Scientist: The target is a SpoIIAA-like protein from Haloarculaceae: MEYFDSSFATVQYDERTGAVVGELREFVKGEPFQEYMDAIIDAIADQSTTKVIADTSSFEGALTEDDQVWSVQDWAPRAEEAGLETMALVRPESVLAKMSVDNIIEMTDDSIKRDVFSDREKAEEWIRQQ

The starting nanobody, numbered sequentially, is: QVQLVESGGGLVQAGGSLRLSCAASGFTFSPYFMYWYRQAPGKEREWVAAINLRSGSTRYADSVKGRFTISRDNAKNTVYLQMNSLKPEDTAVYYCNVRTFDSLGKFLQYWGQGTQVTVSA

Modelled complex:
């Protein structure tokens, strides 16, 4: 089932892993970025799942500082309230995009279990074991 | 060298007030957030209040809302926590925390050494 579909991102439920899969492919900021992220929360609630795969492997831009902060201070608490327990992050290759992911992990102070993977298959394997 | 120095802690009776200060120095880039945390004996460190130094917006934990006020003096690079209507459960070491991004965009955070607040019944 698909919860978000745009040129820059998709959100869908993957029955094989039991996870909501968010794929972010292009630079985006502000409202469009927040709409993508909120679709992940909607999918968590609708599917009653605790698992997310955030796939940024094709993402070559950097999240703005404001969007990084919003992700941790606004989005994550709401995701946790919706039932998110486990999040696999597929990291991008570019230095700037990788730093955005690393910054977010460093900023977080919640109960969500996160781990970072070099490719999607490793992230899926880990998520299935959770 | 980045330094955060808390001050203003002490012993006060329940119902009293204290004002904590966190003086920041040694930053080569503008801080983004300043936070107050506290840790009571045998408990986990907990968030108390935050101020966004770019926008001026403030946030508070439910347990202190309406009693504590965070504020700033940008000219002095200092953040304050005004604590009113203090209760024995507010007894803790209070820590200042600064979160920011360096010139390369890397997230960094810094902690002060803490200041003791003791509220007697």
């Amino acid at each position: 089932m698909e919860y978000f579909d745009s040129s820059f991102a998709t959100v869908q439920y993957d029955e094989r892993t039991g996870a909501v899969v968010g794929e972010l492919r292009e630079f985006v900021k502000g409202e469009p970025f927040q709409e993508y992220m909120d679709a992940i929360i909607d999918a968590i609630a609708d599917q009653s799942t605790t698992k997310v795969i955030a796939d940024t492997s094709s993402f070559e831009g950097a999240l703005t500082e404001d969007d990084q902060v919003w992700s941790v201070q606004d989005w994550a608490p709401r995701a946790e309230e919706a039932g998110l327990e486990t999040m696999a992050l597929v990291r991008p290759e570019s230095v700037l995009a990788k730093m955005s992911v690393d910054n977010i992990i460093e900023m977080t102070d919640d109960s969500i279990k996160r781990d970072v993977f070099s490719d999607r298959e490793k992230a899926e394997e880990w998520i299935r074991q959770q | 060298q980045v330094q955060l120095v808390e001050s203003g802690g002490g012993l006060v009776q329940a119902g009293g007030s204290l004002r904590l200060s966190c003086a920041a120095s040694g930053f080569t880039f503008s801080p983004y957030f300043m936070y107050w945390y506290r840790q009571a004996p045998g408990k986990e460190r907990e968030w108390v209040a935050a101020i966004n130094l770019r926008s001026g917006s403030t946030r508070y934990a439910d347990s202190v809302k309406g009693r504590f006020t965070i504020s700033r003096d940008n000219a002095k690079n200092t953040v304050y926590l005004q604590m009113n209507s203090l209760k024995p459960e507010d007894t803790a070491v209070y820590y200042c925390n600064v979160r920011t991004f360096d010139s390369l965009g890397k997230f960094l955070q810094y902690w002060g050494q803490g200041t003791q607040v003791t509220v007697s019944a």

Where does it sit?

Colleague: Mostly against target helices, around E65, D66, V69, Q73, N103, E106 and M107. The binder's CDR1 meets D66, V69 and Q73, its CDR2 residue R54 forms a salt bridge with E65, and its CDR3 reaches across to N103 and M107. All structures and binding effects here are computed, not measured in a laboratory.

Scientist: How would you rate F33L, in CDR1, for affinity?

Colleague: Positive, the prediction says. Leucine lies against target V69 and Q73 just as phenylalanine does, so the contacts don't explain the gain, though the smaller side chain may fit more easily. L33 enters the working design.

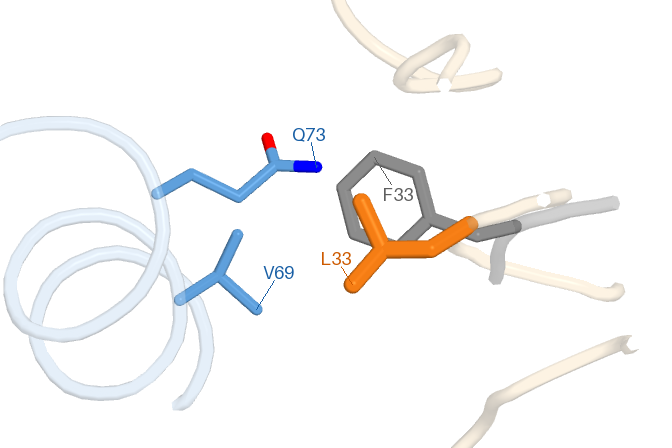
Binder edit F33L beside target V69 and Q73, with the old side chain gray, the new one orange and target residues blue. Dashes in these pictures mark polar contacts in a single prediction; only those that persist from model to model count as bonds in the text.

Scientist: Will F101I, in CDR3, let the binder engage the target more strongly?

Colleague: No, much less strongly, as modelled. F101 rests against target E65, Q68, V69 and M107, while with isoleucine the complex cannot be reliably placed. A short, branched side chain probably cannot cover that patch as the ring does.

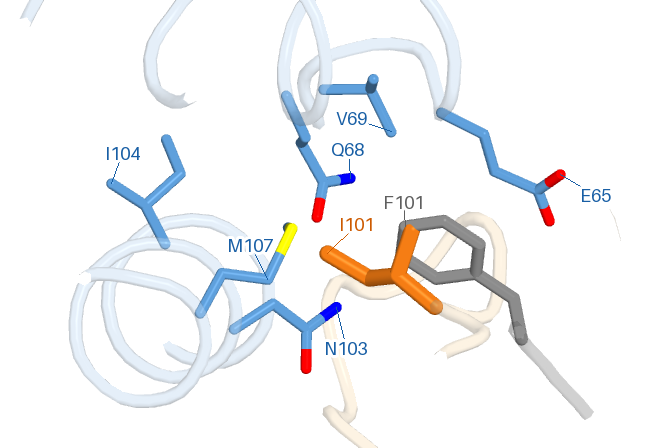
F101I overlaid on the earlier pose, with target E65, Q68, V69 and M107.

Scientist: Good or bad for binding: K106L, also in CDR3?

Colleague: Very bad, by prediction. The lysine only grazes target M99, N103 and E106, yet leucine leaves no dependable binding pose. Such light contacts explain little, although a positive charge may help near this acidic surface.

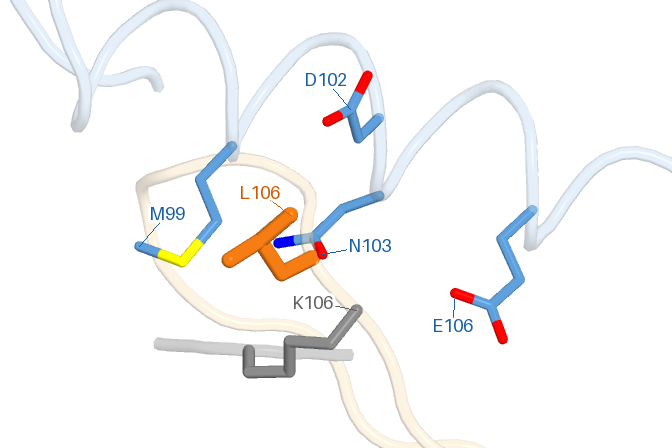
K106L overlaid on the earlier pose, with target M99, D102, N103 and E106.

Scientist: Should the CDR3 edit R99K go into the affinity-maturation round?

Colleague: Yes; it is predicted to boost binding greatly. Arginine hydrogen-bonds to the backbone of target M107, whereas lysine merely brushes that residue, so the contacts don't account for the improvement. Perhaps the slimmer side chain keeps the charge with less crowding. The working design now carries L33 and K99.

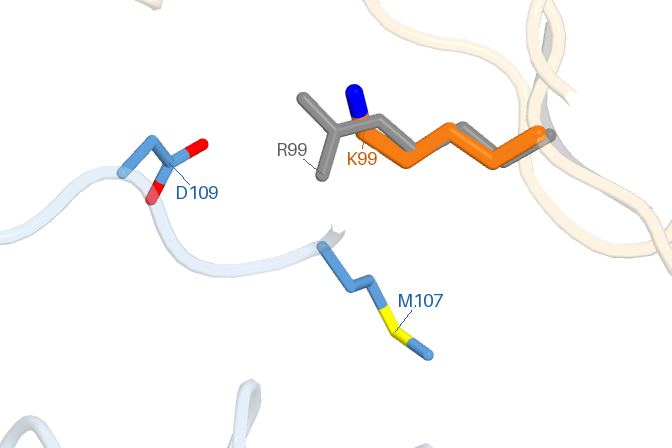
R99K beside target M107 and D109.

Scientist: Does F107K, in CDR3, make this a weaker binder?

Colleague: Yes, far weaker in the prediction. Binder F107 nestles against target N103, E106 and M107, and its backbone hydrogen-bonds to N103. With lysine, no credible pose emerges. A possible charge pairing with target E106 seems a poor substitute for the ring.

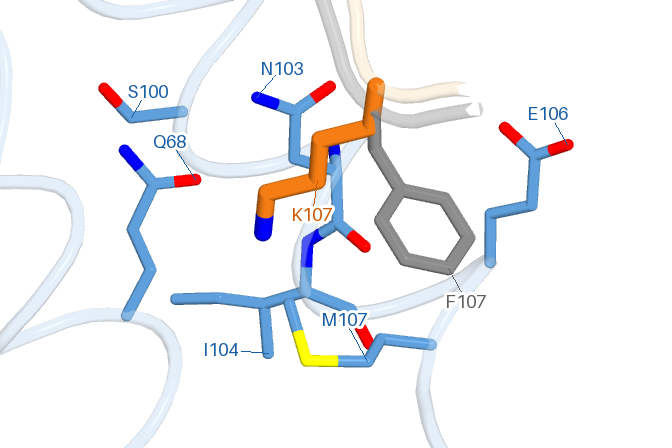
F107K overlaid on the earlier pose, with target N103, E106 and M107.

Scientist: Rate Y32R, in CDR1: positive, negative or null for affinity?

Colleague: Null, most likely, on the modelling. Tyrosine leans on target E65 and V69 and hydrogen-bonds to D66; arginine gives up V69 but forms salt bridges with E65 and D66. Meanwhile binder R54 loses its bridge to target E65, and binder R59 picks up target P77. The trades appear to cancel, and Y32 stays.

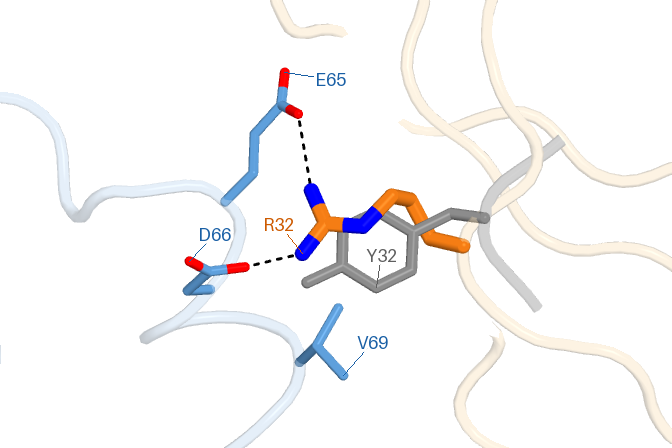
Y32R beside target E65, D66 and V69.

Scientist: Will F101L give a stronger hold on the target?

Colleague: No, a much weaker one is expected. Leucine keeps target E65 and gains N103, but loses Q68, V69 and M107. Binder Y32 switches its hydrogen bond from target D66 to E65, binder Y35 loses its bond to target Q73, and R54 loses its salt bridge. New contacts from binder S57 and R59 don't compensate. As with isoleucine, being hydrophobic seems insufficient without the ring.

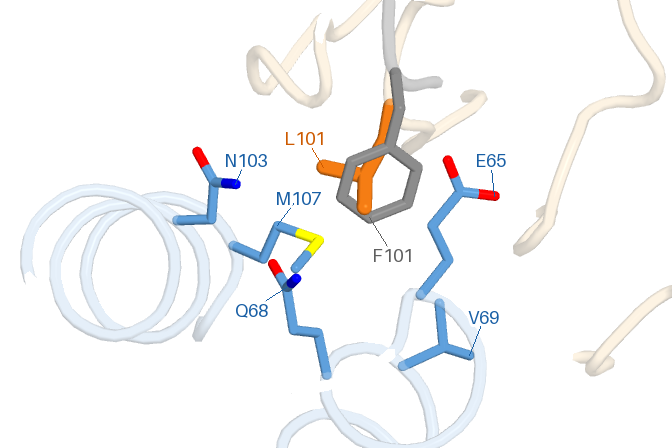
F101L beside target E65, Q68, V69, N103 and M107.

Scientist: Is Y35K, in CDR1, good or bad for binding?

Colleague: Bad, and by a wide predicted margin. Tyrosine's hydrogen bond to target Q73 disappears, and lysine only skims target V72 and M107. Binder R59 gains target P77, but that apparently cannot replace a well-placed hydroxyl on a rigid ring.

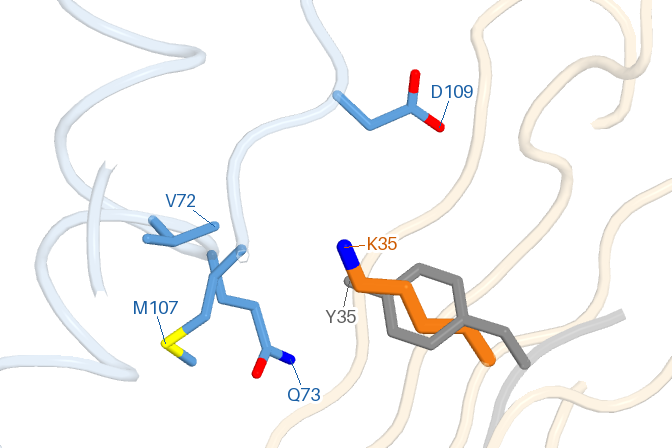
Y35K beside target V72, Q73, M107 and D109.

Scientist: Does F107R belong in the maturation round?

Colleague: No; it badly undermines modelled binding. No trustworthy pose remains to show whether phenylalanine's contacts with target N103, E106 and M107 survive. Arginine has a flat tip, but like lysine it is charged and flexible, which probably suits this spot poorly.

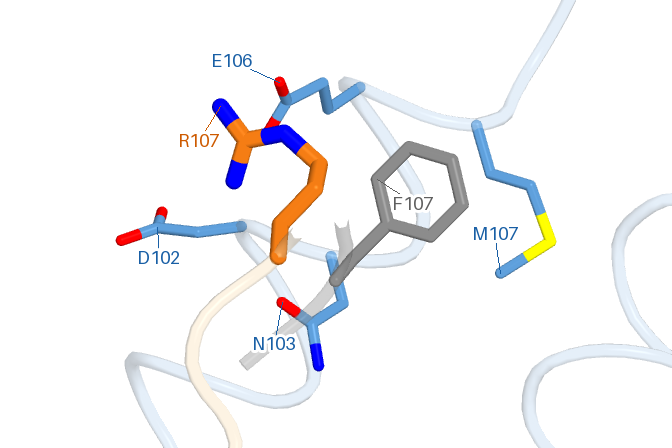
F107R overlaid on the earlier pose, with target D102, N103, E106 and M107.

Scientist: Does L33H weaken the binder?

Colleague: Yes, greatly, according to the prediction. Leucine sits against target V69 and Q73, while histidine leaves the docking unresolved. A polar ring is plausibly a poor partner for the valine's hydrophobic side chain.

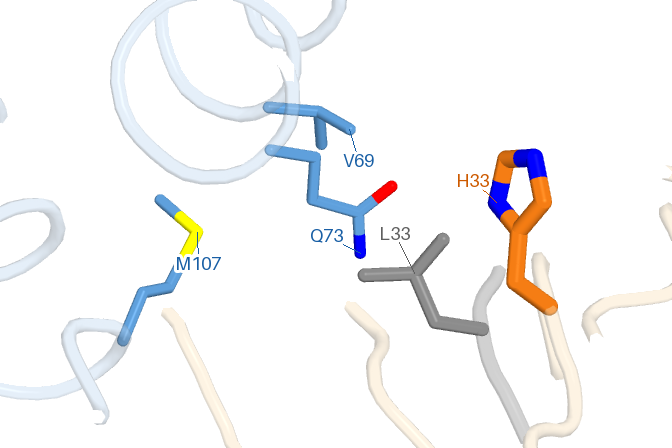
L33H beside target V69, Q73 and M107.

Scientist: What is your affinity rating for Y35H?

Colleague: Strongly negative, as computed. Histidine makes only faint contact with target Q73, losing tyrosine's hydrogen bond, though binder K99 now settles against target M107. Histidine can form hydrogen bonds but is probably too short here. Neither it nor lysine reproduces tyrosine's geometry.

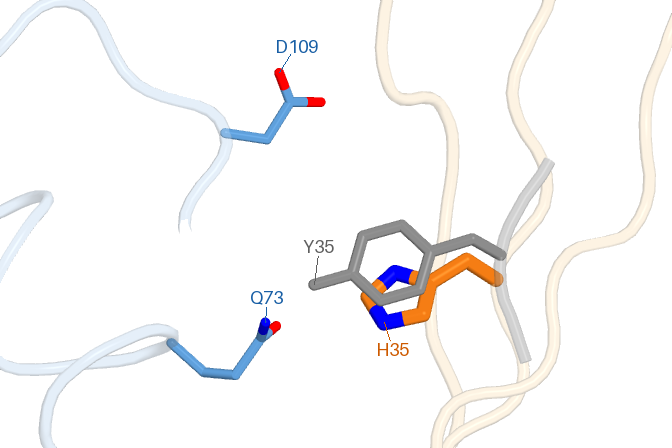
Y35H beside target Q73 and D109.

Scientist: Will L33F, restoring the original residue, strengthen engagement?

Colleague: No, predicted binding drops sharply. With K99 present in the binder, phenylalanine keeps target V69 but loses leucine's contact with Q73. Leucine thus beats phenylalanine with either residue at binder position 99, which suggests a preference for a compact, nonpolar side chain.

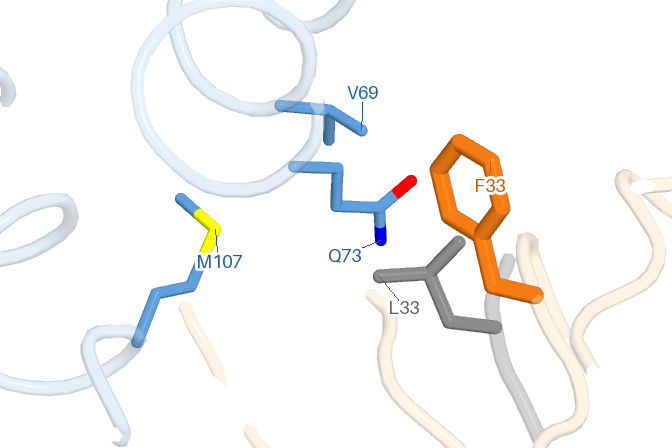
L33F beside target V69, Q73 and M107.

Scientist: And F107W, good or bad?

Colleague: Markedly bad for modelled binding. Tryptophan keeps the contacts with target N103, E106 and M107, including the backbone hydrogen bond, and adds V69. However, the binder's framework residue Y37 loses its hydrogen bond to target D109. The larger ring may nudge the interface out of alignment, so aromatic character alone seems not to be enough.

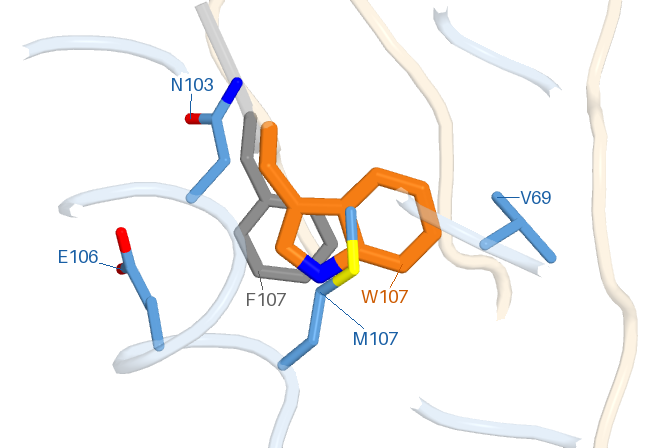
F107W beside target V69, N103, E106 and M107.

Scientist: Should Y32K be taken into maturation?

Colleague: No; it is expected to cost a great deal of binding. Lysine forms a salt bridge with target E65 but loses tyrosine's contacts with D66 and V69. Binder R54 loses its own bridge to E65, and binder Y35 its bond to target Q73, while binder R59 gains target P77. Arginine reaches both acids and holds level, so engaging D66 may matter more than simply adding charge.

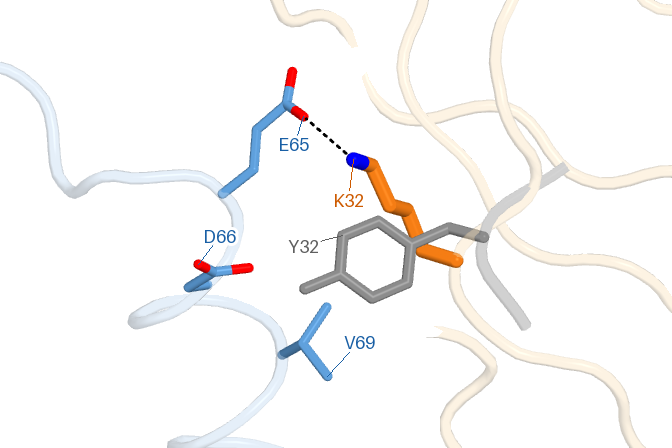
Y32K beside target E65, D66 and V69.

Scientist: Is the binder weaker with G105L, in CDR3?

Colleague: Yes, much weaker by prediction. The glycine backbone hydrogen-bonds to target N103, and the leucine variant finds no convincing placement. A side chain may crowd this close approach, or the loop may need a bend that glycine makes easily.

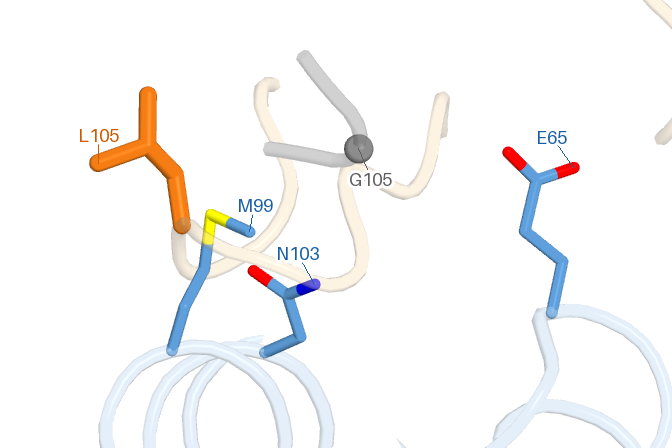
G105L overlaid on the earlier pose, with target E65, M99 and N103.

Scientist: Which design comes out best overall?

Colleague: The one with F33L and R99K, which has a confidently modelled interface and is predicted to bind far better than the start: QVQLVESGGGLVQAGGSLRLSCAASGFTFSPYLMYWYRQAPGKEREWVAAINLRSGSTRYADSVKGRFTISRDNAKNTVYLQMNSLKPEDTAVYYCNVKTFDSLGKFLQYWGQGTQVTVSA

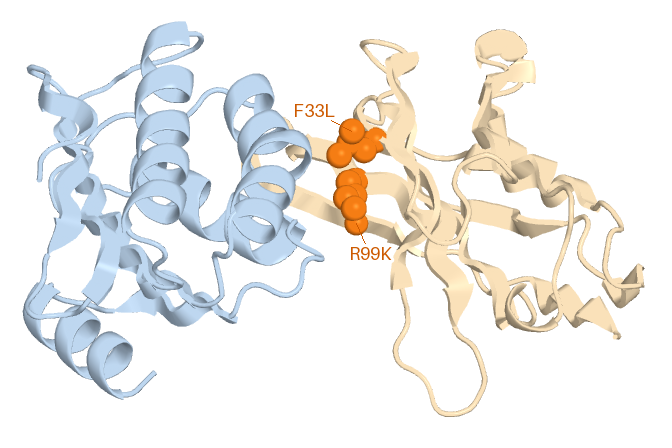
The final complex, with the target pale blue, the binder pale orange and side chains that differ from the start as orange spheres.

Scientist: So what does this target want from a binder?

Colleague: The predictions favor phenylalanine at binder positions 101 and 107, covering the target surface around V69, N103 and M107, with leucine at 33 against target V69 and Q73. They favor lysine at binder positions 99 and 106, for reasons the contacts leave unclear, and glycine at 105, whose backbone meets target N103.

Around that core, binder Y35 bonds to target Q73, and binder Y32 to target D66, where arginine does about as well. Binder R54 pairs with target E65, and framework Y37 and W47 meet target D109, though those positions go unedited.

At the binder positions explored, the predictions argue against smaller aliphatic residues at 101, positive charge or extra bulk at 107, rings at 33, leucine at 105 or 106, histidine at 35, and lysine at 32 or 35. Although the target is acidic, they reward close fit more than added positive charge.